# A two-helix minibinder against a DUF2267 domain-containing protein

A binder at this site had to cover exposed aliphatic and aromatic side chains while also accommodating the charged residues and loop backbone among them. The target was a DUF2267 domain-containing protein from Rhodobacterales, and the starting design was a 67-residue minibinder. All structures and binding outcomes here were computed, with no affinity measurements to support them.

Target sequence: MPMPWTFRHPGKEWTAFLDDIREIMDTPSSNVAYTAAEGVFAAFRARLSIQTALDFAQVLPSVPRALFVQGWRVADPLPWAGPDDYLAEVRALRADHNFVSDNAVEAVSYALHRALRPGDLDRALARIGPEAQAFWRLEGYAPEDLAPGIR

Starting binder sequence: HLSREDIMDMLVVYFDQALKRLRDANADDGDDGDNKEDVQIFLRQFNPFIKFLIRFLLDDDDDDDDS

A model of the two together, with the target as the first chain:
């Protein structure tokens, strides 16, 4: 059934994205969820070339896309690291506001998988490489748990 | 008249189109360093807009009190 117009509702998509993060992090705070998303996107973006970062931003929903480029200072890519390093980077972004839980990267990954059509995130990450796939990898989730919140 | 959400949705669409043009232009000129300055100028110009947009959308989740 075709939509009469292709305009999405970015505010509702953003609310659903934050809701998913809040659920996994077990926090009622949209500011904590926002801080987690900002930090996780910044950590991931820091490893990408300019073109790869712009390409990846295009696969995101509109408001997460804007967040992905927020505050971006173009620099040479950092080396890929490990989960503990990424979490430390997330927490350092708001050092005086360290409310981000240990599972922040998992929470943002969960929300992002659910915000996109099945397989779209996986295809985008495969074009970047195995370290990008590892960054967002989720384990212990059934496929129905990662089904999009928006039909 | 337009609702608060309608105005923000229009602004988001405008930014999406601007960012897509940047991405397409960067791809056309290659991914060498000669496009770094253009990308950085774009990001610097749009950064206050992005902050406003996201902060405005976060304020939609405000409650009236904490009780």

Each step was made on the baseline, the best design up to that point, and compared with it. Replacements were always in the binder, and target residues are identified as such.

## Helix 2 near target Trp14 and Tyr34

Step 1 changed valine 12 to proline and leucine 58 to phenylalanine, and predicted binding was greatly reduced. Val12 in helix 1 had rested on target Pro10, and Leu58 in helix 2 on target Ser30 and Tyr34. The variant could not be placed reliably on the target. Proline may have distorted helix 1, although the two replacements were not separated.

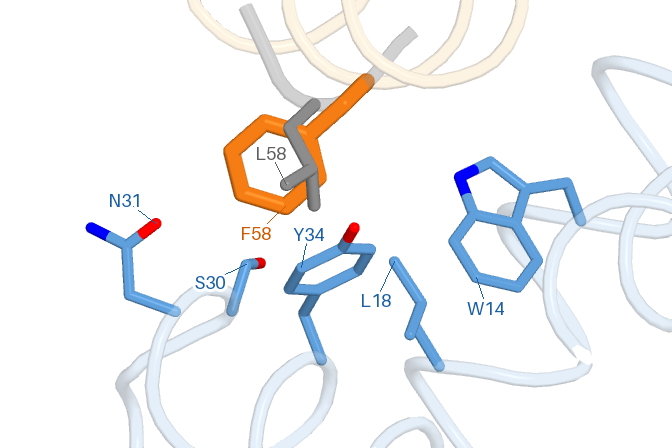
Leucine 58 to phenylalanine near target Trp14, Ser30 and Tyr34, with the old side chain in gray, the new one in orange and target residues in blue. The close-ups each come from a single predicted structure, whose polar contacts are dashed; some don't hold up in repeat predictions, and the text doesn't count them.

Step 2 combined asparagine 26 to glutamine, glutamine 40 to phenylalanine, arginine 55 to histidine and leucine 57 to phenylalanine. The set was predicted to destabilize the complex. Hydrogen bonds disappeared from position 26 to target Gln51, from 40 to the backbone of target Trp72 and Val74, and from 55 to target Asn31. Phe57 retained target Trp14 and Val63 and added Gly11, but extra packing apparently did not offset the polar losses.

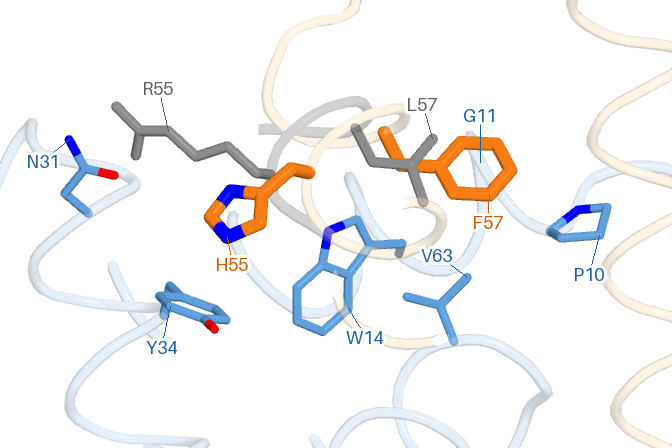
Leucine 57 to phenylalanine and arginine 55 to histidine near target Gly11, Trp14, Asn31 and Val63.

## Helix 1 and the polar contacts

In step 3, aspartate 16 to glutamate and aspartate 60 to valine improved predicted binding, and both entered the baseline. Asp16 had formed a hydrogen bond to target Ser62 and a salt bridge to Arg65. Glu16 kept these, packed against Arg65 and also paired with target Arg8, plausibly because of its longer reach. Position 60 had no persistent target contact with either residue, although an indirect contribution could not be excluded.

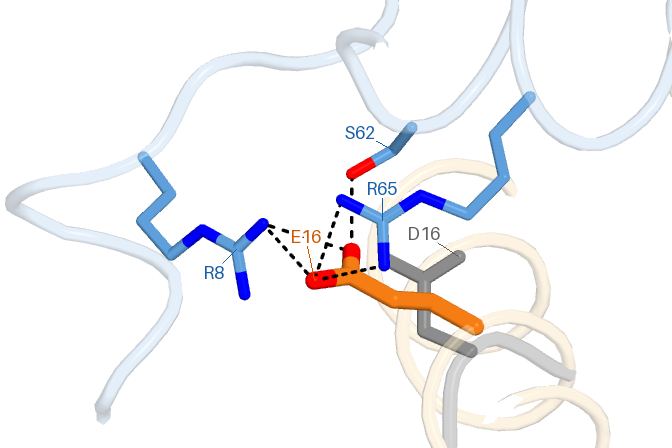
Aspartate 16 to glutamate beside target Arg8, Ser62 and Arg65.

Step 4 introduced valine 12 to phenylalanine, glutamate 16 to aspartate, arginine 23 to phenylalanine and asparagine 26 to methionine. Predicted binding fell sharply, and no dependable binding geometry emerged. The replacements shortened the acidic side chain at 16, added bulk near target Ser62 and Val63, and removed the groups that had bonded to target Asp55 and Gln51. Any of these could have contributed.

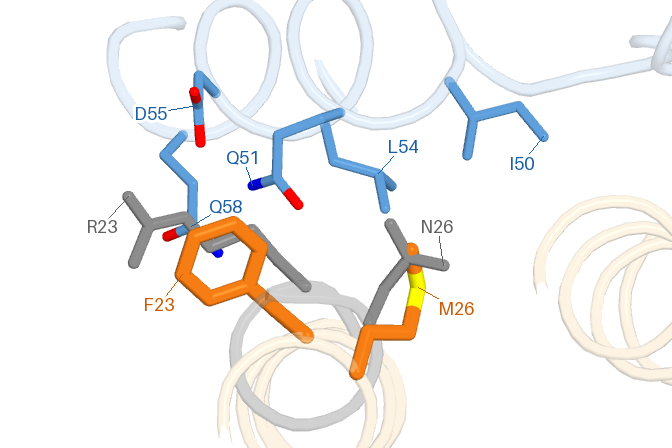
Arginine 23 to phenylalanine and asparagine 26 to methionine near target Gln51, Leu54, Asp55 and Gln58.

Step 5, asparagine 35 to tyrosine, was predicted to destabilize the complex. Asn35 in helix 2 had made no lasting target contact, and the tyrosine only grazed target Gln51. Packing on target Pro10 and Trp14 increased elsewhere, so the contacts did not explain the decline.

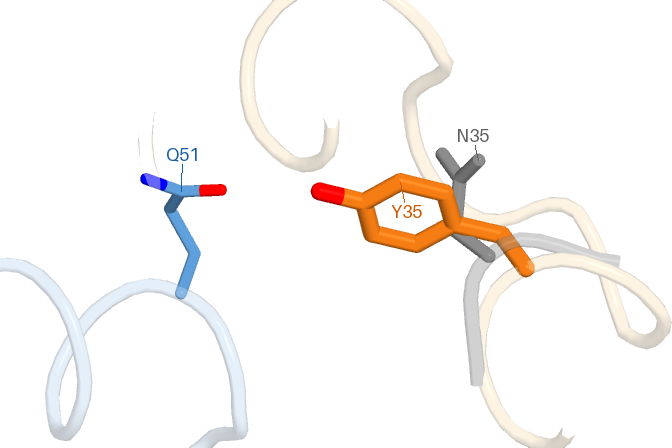
Asparagine 35 to tyrosine beside target Gln51.

Step 6 changed glutamate 16 to arginine, alanine 27 to phenylalanine, asparagine 47 to serine and leucine 58 to glutamine, with a large reduction in predicted binding. Arg16 put positive charge beside target Arg65, probably exchanging attraction for repulsion. Position 27 lost its backbone hydrogen bond to target Gln51, Ser47 no longer reached the backbone of target Gly71, and Gln58 kept target Tyr34 but lost Ser30.

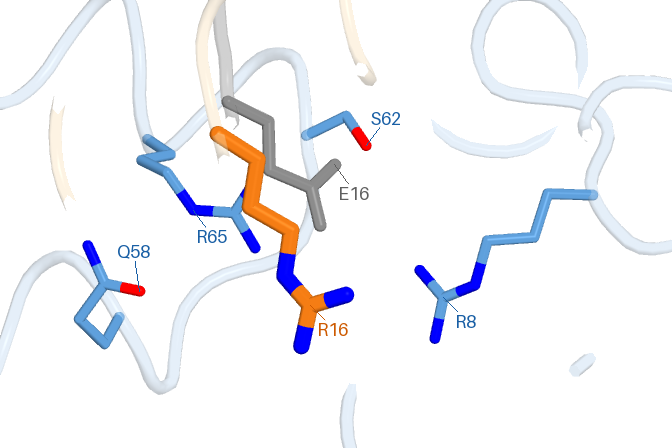
Glutamate 16 to arginine among target Arg8, Ser62 and Arg65.

## The C-terminal half of helix 2

Step 7 comprised asparagine 47 to glutamine, isoleucine 54 to leucine, leucine 58 to methionine and aspartate 61 to tyrosine. Together they were predicted to stabilize the complex and were carried forward. Gln47 kept the hydrogen bond to the target Gly71 backbone and added one to that of Val69. Leu54 stayed on target Tyr34 and Leu67, trading Ala66 for Gln70. The flexible Met58 extended its packing to target Trp14 and Leu18.

Asp61 had hydrogen-bonded to target Thr15, whereas Tyr61 packed on target Thr15, Leu18 and Ser30 and bonded to Asp19 and Arg22. A ring with a polar tip seemed suited to this mixed surface, but no single replacement could be credited.

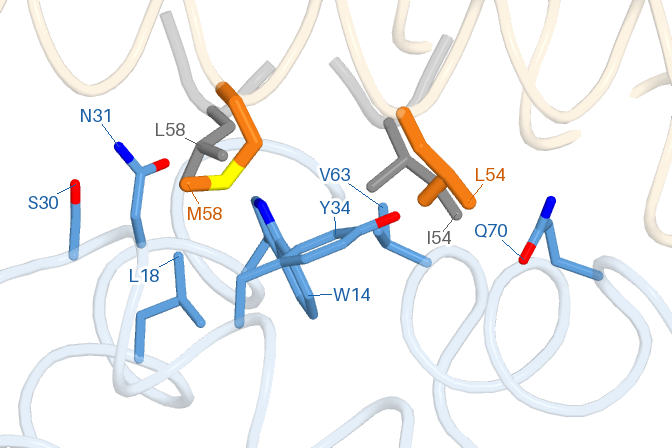
Isoleucine 54 to leucine and leucine 58 to methionine near target Trp14, Leu18, Tyr34 and Gln70.

With leucine 57 to alanine in step 8, predicted binding was improved, and the variant became the baseline. Leu57 had been touching target Val63, while Ala57 lay against target Trp14. Binder Leu53 now reached target Val63, and binder Leu54 regained target Ala66. The small, helix-favoring side chain may have let its neighbors settle against the target.

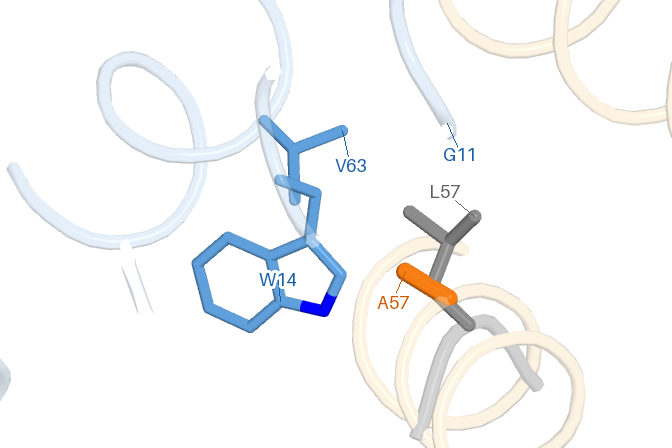
Leucine 57 to alanine near target Gly11, Trp14 and Val63.

Step 9 made aspartate 9 to glutamate, leucine 22 to valine, leucine 54 to methionine and alanine 57 to aspartate. These were predicted to destabilize the complex severely. Position 9 remained marginal, and the shorter Val22 nearly lost target Leu54. Met54 gained target Trp14 and Val63 and lost Gln70, while binder Met58 lost target Trp14 and Leu18. Asp57 hydrogen-bonded to target Trp14, but placing a charge in this nonpolar patch was probably costly.

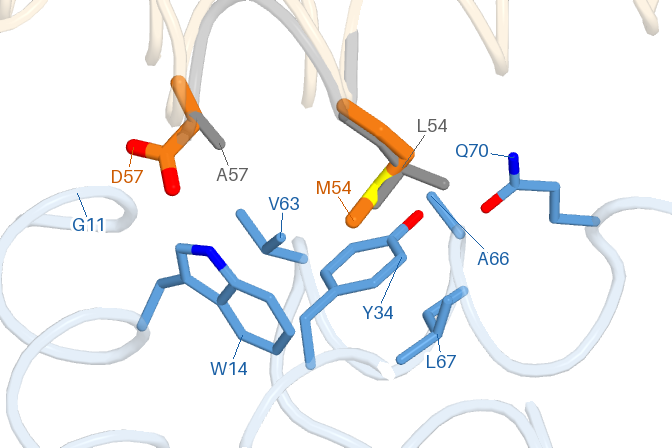
Leucine 54 to methionine and alanine 57 to aspartate near target Trp14, Tyr34, Val63 and Leu67.

## The helix faces and their margins

Leucine 19 to proline, in step 10, greatly reduced predicted binding. Leu19 had packed on target Arg65 and Val69, whereas the proline touched Gln58 instead. Binder Glu16 also lost its salt bridge to target Arg8, and binder Arg23 its packing on target Leu54. Proline lacks a backbone amide hydrogen, and these wider losses suggested a disturbed helix 1.

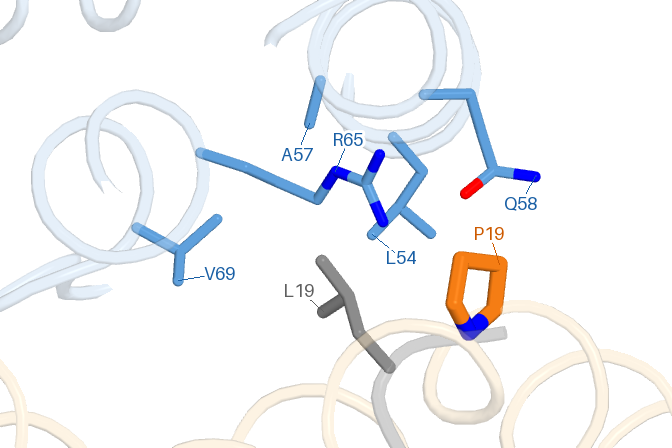
Leucine 19 to proline near target Gln58, Arg65 and Val69.

Step 11, arginine 44 to aspartate, left predicted binding essentially unchanged and was not retained. Arg44 had no regular partner on the target, while Asp44 formed a salt bridge with target Arg73. Competition from water may have made this loop contact worth little.

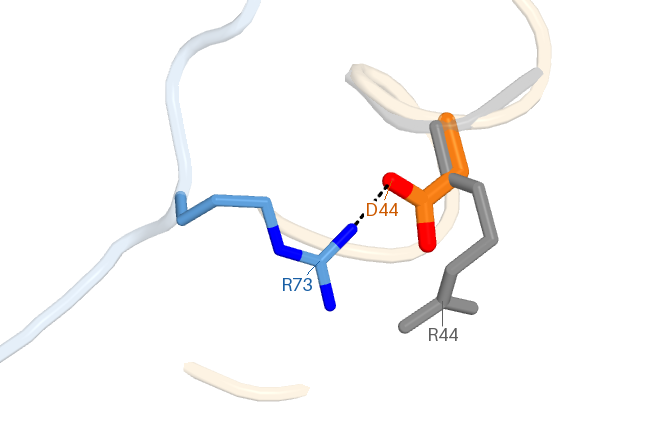
Arginine 44 to aspartate beside target Arg73.

Step 12 changed methionine 8 to leucine, aspartate 31 to glycine, aspartate 32 to serine and aspartate 65 to lysine. Predicted binding was about the same, so the baseline stood. Leu8 kept target Pro10 and added Val63, which binder Leu53 lost. Positions 31 and 32 stayed clear of the target. Asp65 had paired with target Arg22 while lying near Asp19, and Lys65 reversed that arrangement, so either charge faced both attraction and repulsion.

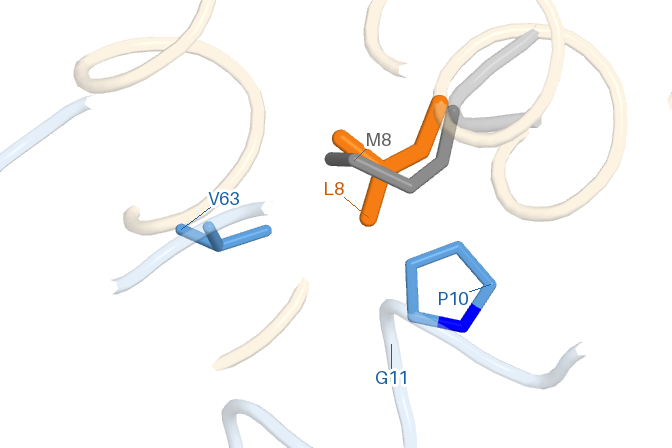
Methionine 8 to leucine near target Pro10, Gly11 and Val63.

In step 13, phenylalanine 15 to leucine, leucine 19 to glutamine, leucine 53 to methionine and alanine 57 to glycine caused a steep fall in predicted binding. The complex could not be modelled with confidence. Phe15 and Leu19 had covered target Arg65 and Val69, and Leu53 had covered target Val63 and Ala66. Less nonpolar cover, along with a helix-weakening glycine beside target Trp14, offered a plausible explanation.

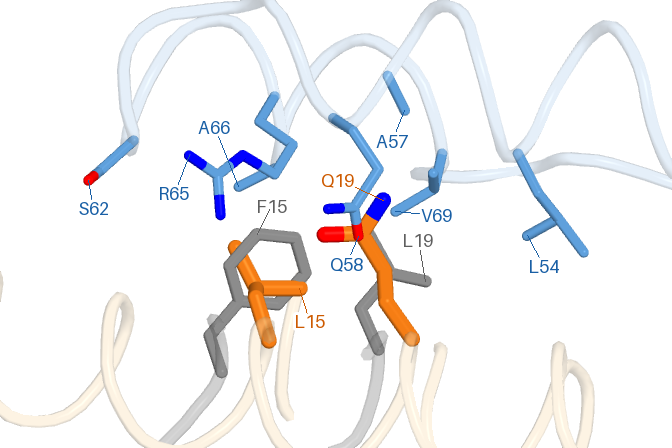
Leucine 19 to glutamine and phenylalanine 15 to leucine near target Arg65, Ala66 and Val69.

Step 14 combined alanine 27 to glutamate, leucine 43 to methionine, lysine 51 to arginine and alanine 57 to asparagine, and predicted binding was reduced. Positions 27, 43 and 51 kept their contacts with target Gln51, Trp72 and, faintly, Gln70, respectively. Asn57 placed a polar amide against target Trp14 and Val63. Elsewhere, binder Phe15 and Leu19 lost some packing, and binder Gln40 lost its hydrogen bond to the target Val74 backbone. The cause was not isolated.

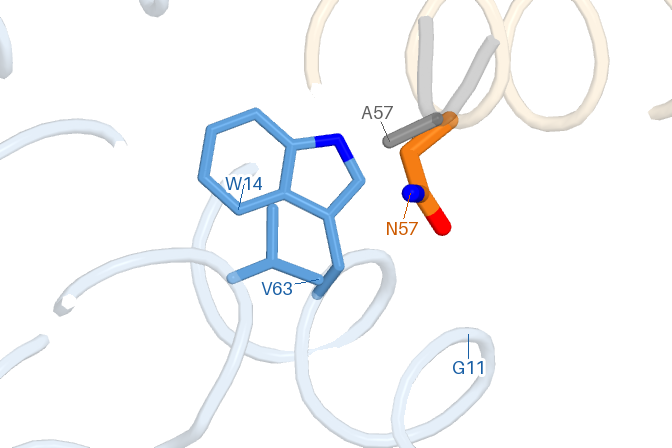
Alanine 57 to asparagine near target Gly11, Trp14 and Val63.

Arginine 4 to asparagine, in step 15, made no appreciable difference to predicted binding and was not adopted. Neither residue engaged the target. The contacts of the distant binder Tyr61 shifted, for no evident reason.

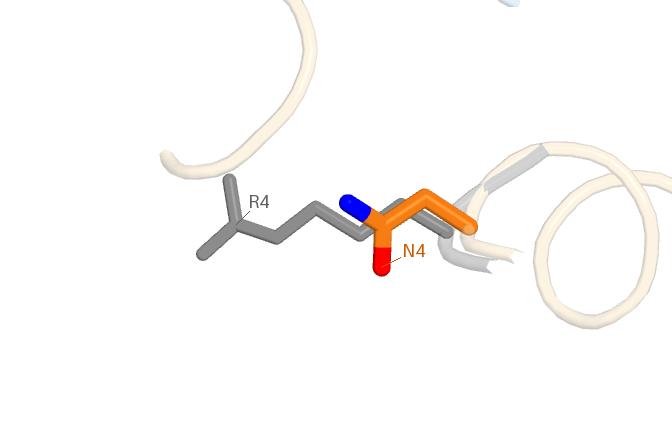
Arginine 4 to asparagine, with no target residue close enough to be drawn.

Step 16 introduced aspartate 9 to tyrosine, valine 12 to isoleucine, arginine 23 to histidine and glutamine 40 to tryptophan. The combination was predicted to destabilize the complex strongly. Tyr9 found no consistent partner, and Ile12 kept target Pro10 but lost Ser62. His23 offered target Asp55 a hydrogen bond in place of a salt bridge. Trp40 packed on target Val74 without bonding to its backbone. As in step 2, weakened polar pairing may have mattered.

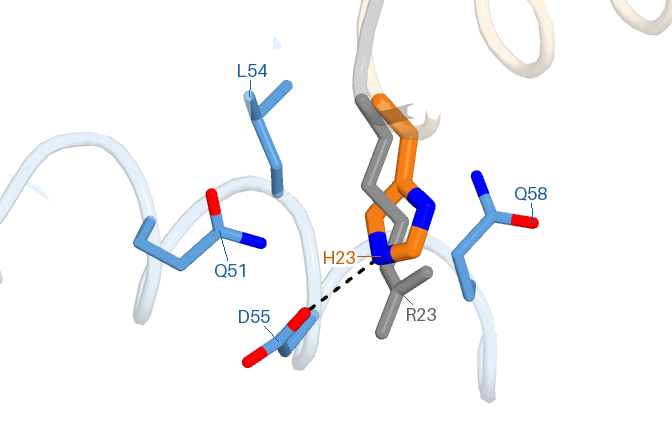
Arginine 23 to histidine near target Leu54, Asp55 and Gln58.

After step 17, isoleucine 50 to valine, predicted binding was effectively unchanged, and the baseline kept isoleucine. Val50 preserved the packing on target Ala66 and Gln70 and added Val69, suggesting that either branched side chain fitted.

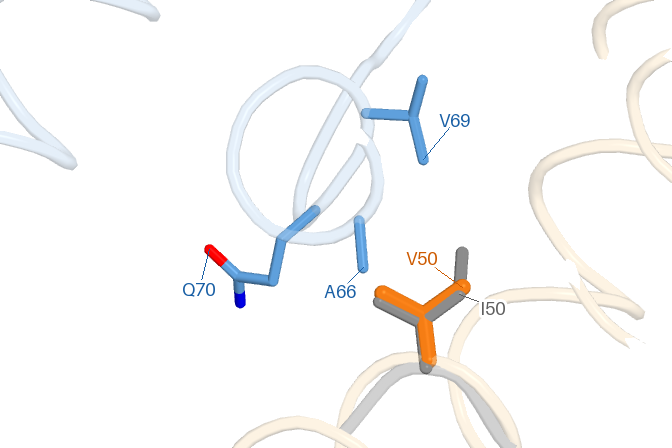
Isoleucine 50 to valine against target Ala66, Val69 and Gln70.

## The complete interface

The best design was the baseline from step 8, which carried the replacements of steps 3, 7 and 8. Its interface was modelled with confidence, and its predicted binding was greatly improved over the start.

Final binder sequence: HLSREDIMDMLVVYFEQALKRLRDANADDGDDGDNKEDVQIFLRQFQPFIKFLLRFAMDVYDDDDDS

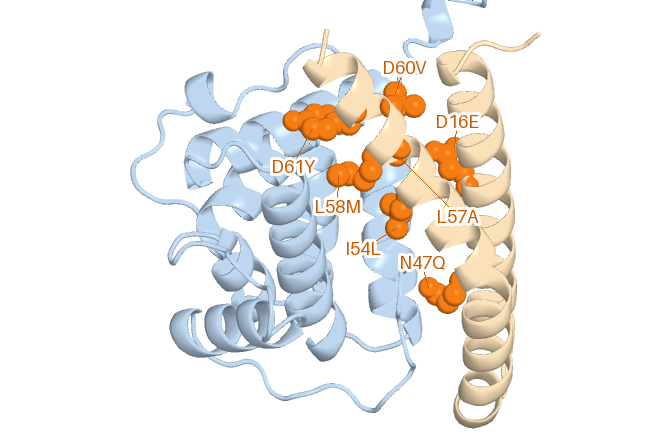
The final complex, with the target in pale blue, the binder in pale orange and side chains that differ from the start as orange spheres.

On helix 1, the predictions favored nonpolar residues at binder positions 15, 19 and 22, covering target Arg65, Val69 and Leu54. Polar partners accompanied them: glutamate at 16 for target Arg8 and Ser62, arginine at 23 for target Asp55, and asparagine at 26 for target Gln51.

On helix 2, they favored glutamines at 40 and 47 to bond with the backbone around target Val69 to Val74, and aliphatic residues at 50, 53 and 54. Near target Trp14 and Leu18, the preferred arrangement was alanine at 57, methionine at 58 and tyrosine at 61. Among the adopted replacements, only alanine 57 was tested alone.

The predictions argued against proline within helix 1 and tyrosine at 35. With less certainty, because other replacements accompanied them, they disfavored positive charge at 16, aromatic residues at 23 or 40, and phenylalanine, glycine or polar residues at 57. Charge changes at the margins brought no predicted gain.